# Designing a minibinder against FimB

The target is the type 1 fimbriae regulatory protein FimB from Cyanobacteriota.

Target sequence: MNLDAQEPKVEQKGSVLPFPGVRPRLAKAGTSPNKGHEATGRTREYLTPAEIDQLLTAAKRTARNGHRNHMIVLMGYRHGLRVSEIADLRWADVDFQQGTILIRRLKGSHDSTHYLEGDELRGLRRLERENADSPFIFCSSTGAPLASSAISAMIKRTGKGLFRFPIHAHMLRHSCGYYLANKGVDTRTIQAWLGHANIRHTAHYTAMSPTQFKGLWS

Starting binder, 67 residues: MPSKKLRKAIKRLKRSLRLNEAYIKMLIKAIESGDGKEARRTLEEWKAQLKKFPRRLKRVVRLVEKA

All structures and binding effects described here are computed predictions, not experimental measurements.

## Candidate 1

Arg15Phe + Arg18Glu + Glu45Asp leaves a much weaker predicted binder, with no reliable pose. In the starting binder, helix 1 rests Arg18 on target Thr142 and brings Arg15 lightly against it, while Glu45 on helix 2 forms a salt bridge with target Arg90. The shorter aspartate may fail to reach that partner, but the three effects cannot be separated.

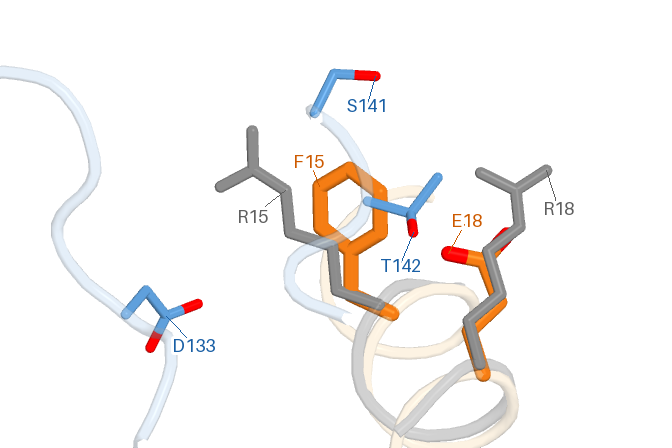
Arg15Phe and Arg18Glu, overlaid on the earlier pose near target Asp133, Ser141 and Thr142, with old side chains gray, new ones orange and target residues blue. These views use one predicted model apiece and draw its polar contacts as dashes; the description keeps to bonds found in a majority of the models.

## Candidate 2

Glu38Arg brings a gain in predicted affinity and becomes the baseline. The helix 2 glutamate sat near target Asp88, a like charge, whereas arginine forms a salt bridge with it. Turning repulsion into attraction probably explains the gain, which comes although binder Arg56 loses its bridge to target Asp133.

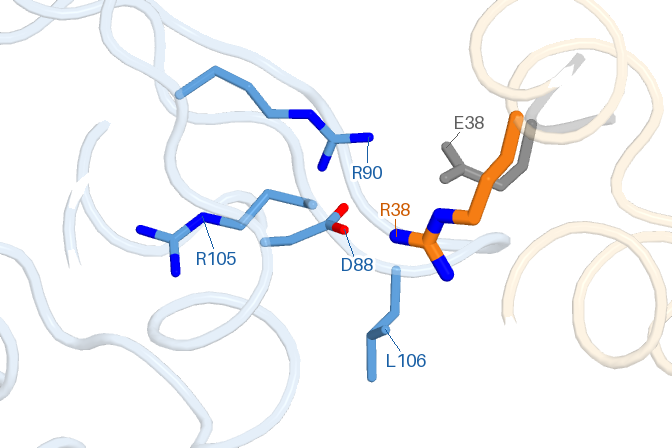
Glu38Arg with target Asp88 and Arg90.

## Candidate 3

Once Lys37Arg is in the sequence, predicted affinity is essentially unchanged. In this baseline the helix 2 lysine has no steady partner, and arginine only grazes target Asp111. Lysine stays.

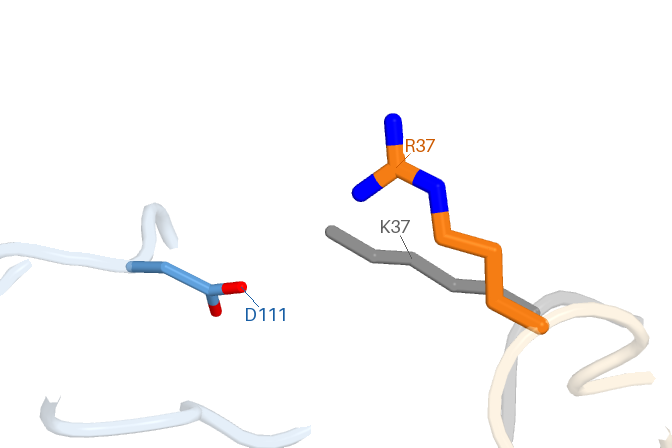
Lys37Arg with target Asp111.

## Candidate 4

With Leu19Ile in place, the target is predicted to be engaged about as well as by the baseline. Leucine on helix 1 lies against target Pro135, Phe136 and Gly143, while the β-branched isoleucine meets Ser134 and Pro135. Small gains elsewhere, including a bridge from binder Glu45 to target Arg104, bring no net benefit, and the mutation is set aside.

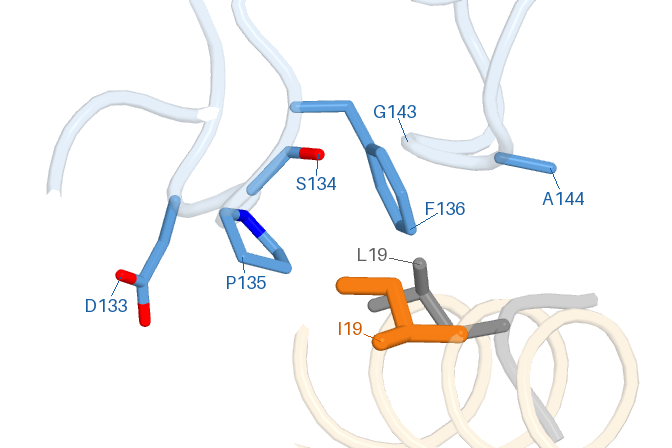
Leu19Ile with target Ser134, Pro135, Phe136 and Gly143.

## Candidate 5

Introduced into the baseline, Arg18Tyr + Tyr23Phe + Met26Ile produces a predicted gain in binding, and all three helix 1 mutations are carried forward. Tyr18 keeps the contact with target Thr142, Ile26 keeps that with Phe136, and Phe23 covers Pro135 as well as Phe136. Binder Arg15 and Arg56 also gain bridges to target Asp133. Less flexible side chains at 18 and 26 may suit this largely nonpolar loop, though no single mutation can be credited.

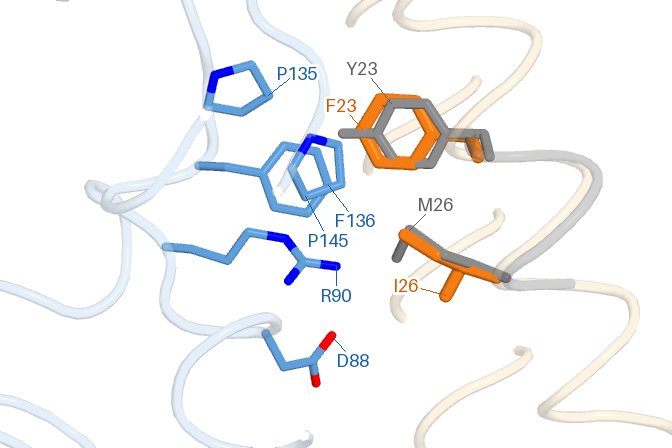
Met26Ile and Tyr23Phe with target Pro135, Phe136 and Pro145.

## Candidate 6

For the Arg12Asn + Asp35Ser variant, predicted affinity declines, and the baseline stands. Arg12 on helix 1 paired with target Asp133, and Asp35 in the binder's loop lay against target Lys107. Neither smaller, neutral replacement holds a partner, and binder Arg15 also loses its Asp133 bridge. Weaker charge pairing is a plausible cause.

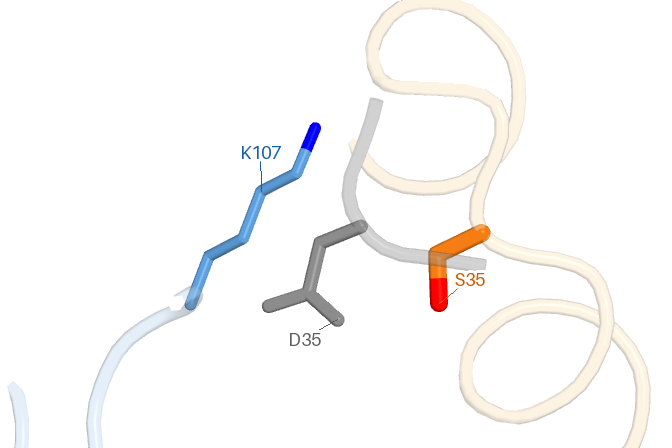
Asp35Ser with target Lys107.

## Candidate 7

Leu19Ile + Phe23Tyr yields a stronger predicted binder, the new baseline. Ile19 gives up target Phe136 for Ser134 and Gly143 while keeping Pro135, and the restored Tyr23 covers Pro135 and Phe136 as phenylalanine did. On helix 2, Arg41 gains a bridge to target Asp111 and Glu45 one to target Arg104, although binder Arg15 releases Asp133. Since Leu19Ile was neutral in candidate 4, the benefit may depend on its neighbors or come from the tyrosine.

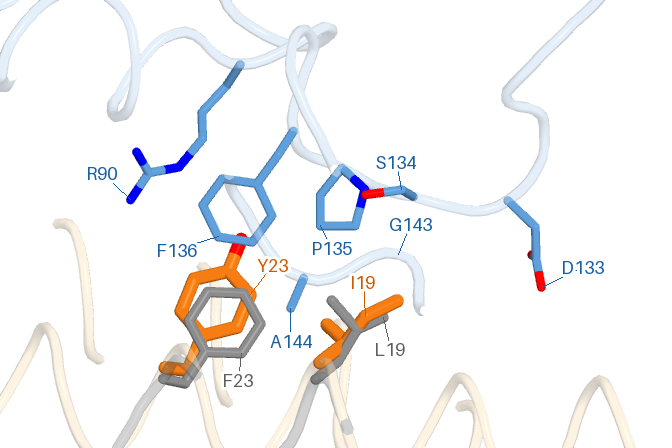
Leu19Ile and Phe23Tyr with target Ser134, Pro135, Phe136 and Gly143.

## Candidate 8

Ile19Leu + Glu45Ala + Gln49Tyr brings a large loss of predicted affinity and is discarded. No dependable pose emerges. Alanine cannot replace the bridges from Glu45 to target Arg90 and Arg104, and a bulky tyrosine on helix 2 may crowd target Pro135, where Gln49 rested. Earlier baselines tolerated Leu19, making it the less likely cause.

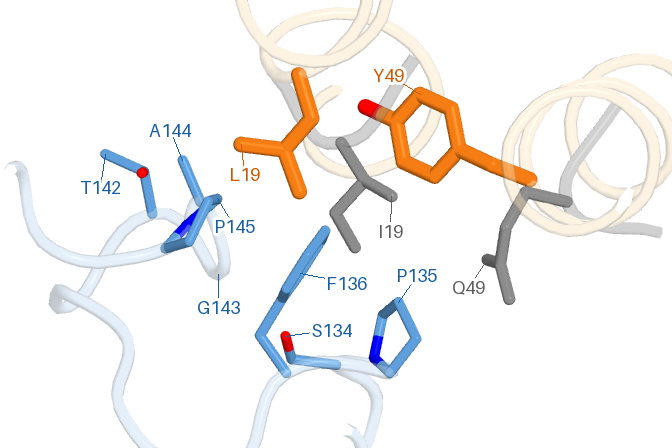
Ile19Leu and Gln49Tyr, overlaid on the earlier pose near target Ser134, Pro135 and Phe136.

## Candidate 9

Once Tyr18Arg + Ile19Leu + Arg41Lys is in the sequence, affinity is expected to be much lower, so the baseline is kept. Arg18 still meets target Thr142, and Leu19 trades Ser134 for Phe136. Lys41 remains beside the like-charged target Arg104 but lacks the bridge to Asp111, and binder Gln49 leaves Pro135. Repulsion without a compensating bridge may contribute, though these modest shifts hardly explain so large a drop.

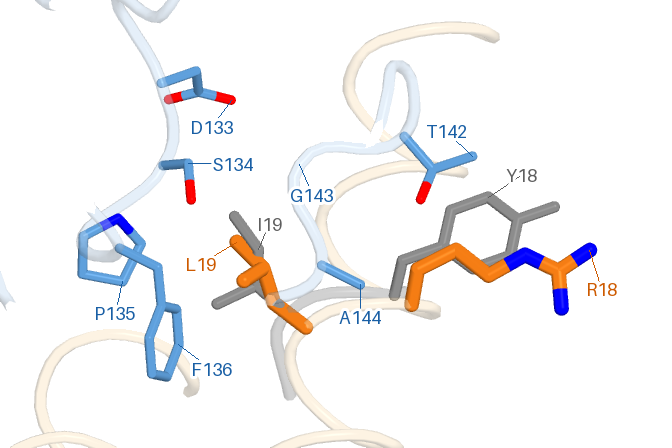
Ile19Leu and Tyr18Arg with target Ser134, Pro135, Phe136 and Thr142.

## Candidate 10

With Gly34Gln in place, modelled binding matches the baseline. The loop glycine only brushes target Lys107, whereas glutamine makes a backbone hydrogen bond to it. Such a bond may offer little advantage over one to water, and glycine stays.

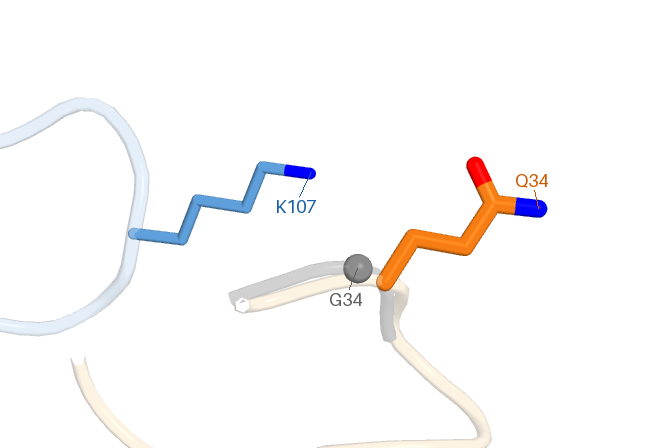
Gly34Gln with target Lys107.

## Candidate 11

Introduced together, Gly34Gln + Lys37Arg produces no net change in predicted binding and is not retained. The backbone bond to target Lys107 recurs, while binder Arg41 stops leaning on target Arg104. Lys37 bridges to target Asp111 in this baseline and arginine does likewise, suggesting that either cation serves.

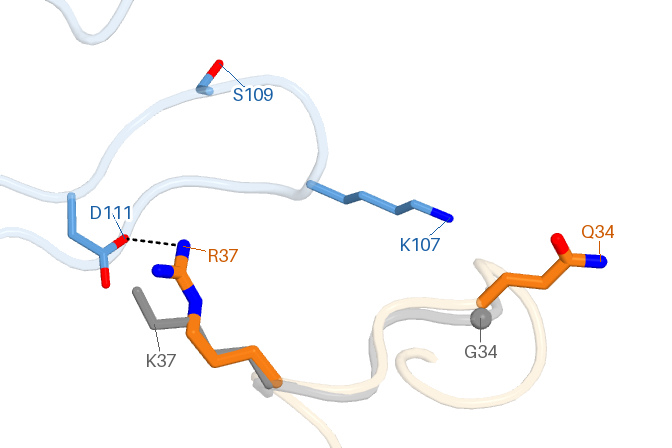
Lys37Arg and Gly34Gln with target Lys107 and Asp111.

## Candidate 12

For the Arg15Tyr + Ile26Tyr + Asp35Arg variant, predicted affinity falls sharply, and the baseline remains. Arg15 had hydrogen-bonded to the backbone of target Ser141 and lain against Thr142, Ile26 against Phe136, and Asp35 against Lys107. The rings may be too bulky, and arginine could repel Lys107, but without a trustworthy pose these remain conjectures.

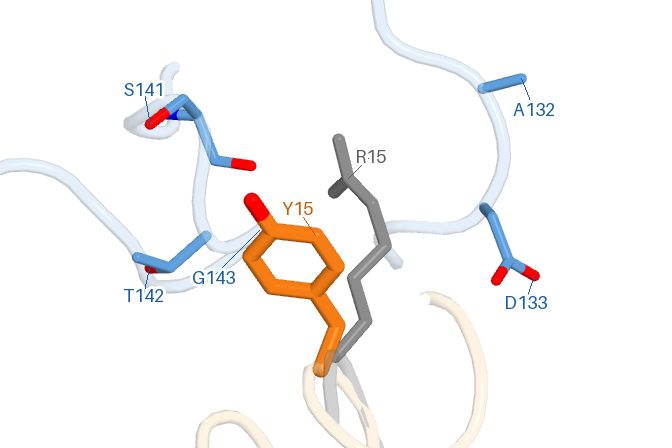
Arg15Tyr, overlaid on the earlier pose near target Asp133, Ser141 and Thr142.

## Candidate 13

Arg15Gln + Lys37Gln + Arg38Gln gives a weaker predicted binder and is dropped. Three positive charges disappear, along with the bond to target Ser141 and the bridges to Asp111 and Asp88. The glutamines make only glancing contacts, and binder Glu45 now lies near the like-charged target Asp93. Polarity alone appears to be a poor substitute for charge.

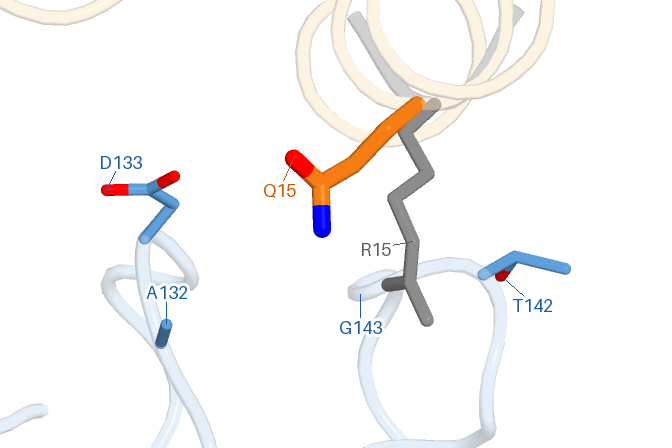
Arg15Gln near target Asp133, Thr142 and Gly143, with the old binder overlaid on the new pose.

## Candidate 14

Arg56Asp brings a loss of predicted affinity, so arginine stays. Its bridge from helix 2 to target Asp133 vanishes, aspartate finds no steady partner, and binder Gln49 slips off Pro135. Candidate 2 improved despite losing this bridge, so placing an acid near an acid may be part of the cost.

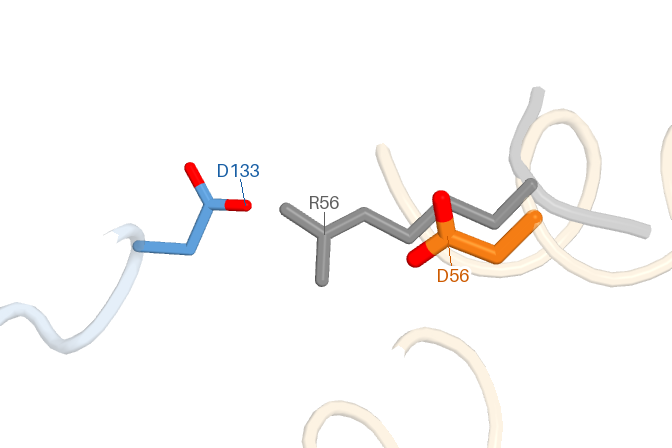
Arg56Asp with target Asp133.

## Candidate 15

Once Ile19Gly + Arg38Lys + Leu43Ala is in the sequence, predicted affinity is far lower, and the baseline holds. The pose becomes uncertain. Glycine removes the side chain that met target Ser134, Pro135 and Gly143, and may loosen helix 1. Lysine keeps the charge that paired with target Asp88 but has less reach. Leu43 on helix 2 had no steady target contact, so any effect there is probably on the fold.

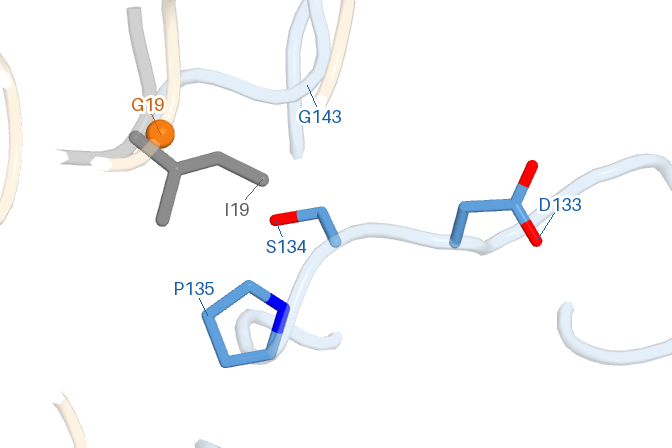
Ile19Gly with target Ser134, Pro135 and Gly143.

## Candidate 16

With Asp35Tyr + Arg38Gln in place, the target is predicted to be engaged less well, and neither mutation is kept. Tyr35 lies against target Leu106 and Lys107 and hydrogen-bonds to their backbones, while Gln38 bonds to the backbone of Arg105. These additions apparently fail to offset the lost bridges to target Asp88 and Asp111 and the lost backbone bond from binder Ser33 to Lys107. Binder Glu45 again approaches target Asp93.

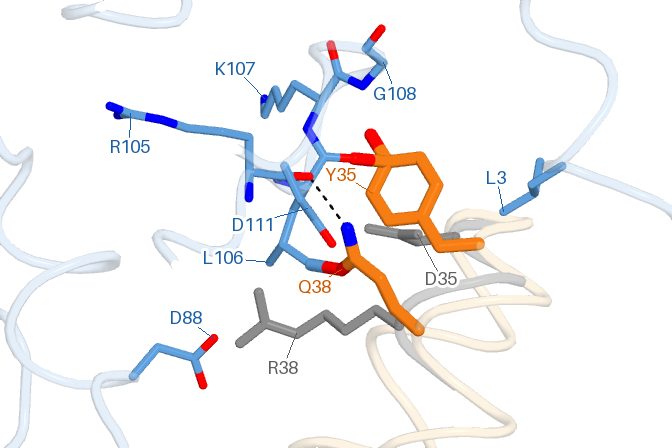
Asp35Tyr and Arg38Gln with target Asp88, Arg105, Leu106 and Lys107.

## Candidate 17

Introduced into the baseline, Val61Ile makes no appreciable difference to predicted binding. Neither side chain at this helix 2 position holds a target contact, and the new contact between binder Arg15 and target Asp133 brings no evident benefit. Valine stays.

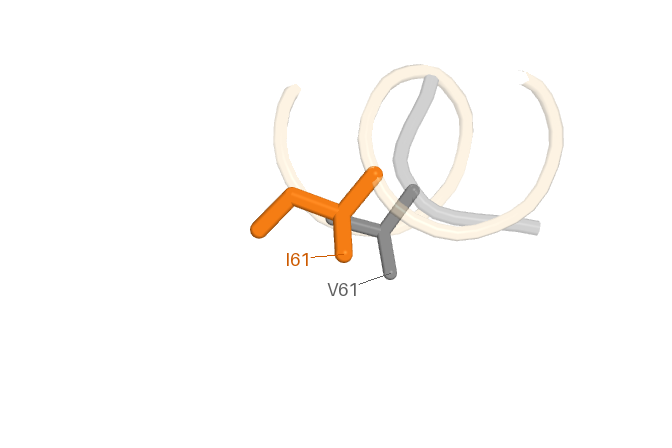
Val61Ile, with the old binder overlaid on the new pose and no target residue close enough to draw.

## What FimB wants from a binder

The best design is candidate 7, which carries Arg18Tyr, Leu19Ile, Met26Ile and Glu38Arg relative to the start. It is predicted to bind far better, with a confidently modelled interface.

Final binder: MPSKKLRKAIKRLKRSLYINEAYIKILIKAIESGDGKRARRTLEEWKAQLKKFPRRLKRVVRLVEKA

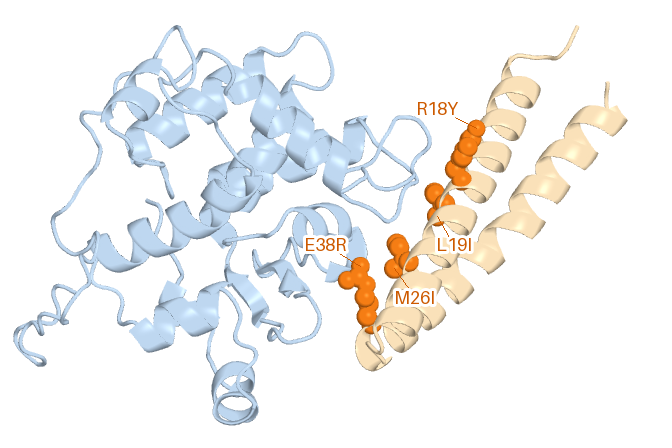
The final complex, with the target pale blue, the binder pale orange and side chains that differ from the start as orange spheres.

On helix 1, the predictions favor aromatic and aliphatic side chains against the target's loop: Tyr18 on Thr142, Ile19 on Ser134, Pro135 and Gly143, Ala22 on Pro145, and Tyr23 and Ile26 on Phe136. Binder Arg15 adds a hydrogen bond to the Ser141 backbone, while Ser33 and Asp35 hold target Lys107.

On helix 2, they favor complementary charges, with Gln49 resting on target Pro135. Single mutations support arginine over an acid at 38, facing target Asp88, and at 56, facing Asp133. Combined mutations suggest keeping Glu45 for target Arg90 and Arg104, and Arg41 for Asp111, which accepts either lysine or arginine from position 37.

The predictions argue against placing acids opposite the target's aspartates and, less directly, against neutralizing bridging residues or stripping the side chain from position 19. Extra backbone hydrogen bonds around target Lys107 bring no predicted gain, and do not appear to repay a lost salt bridge.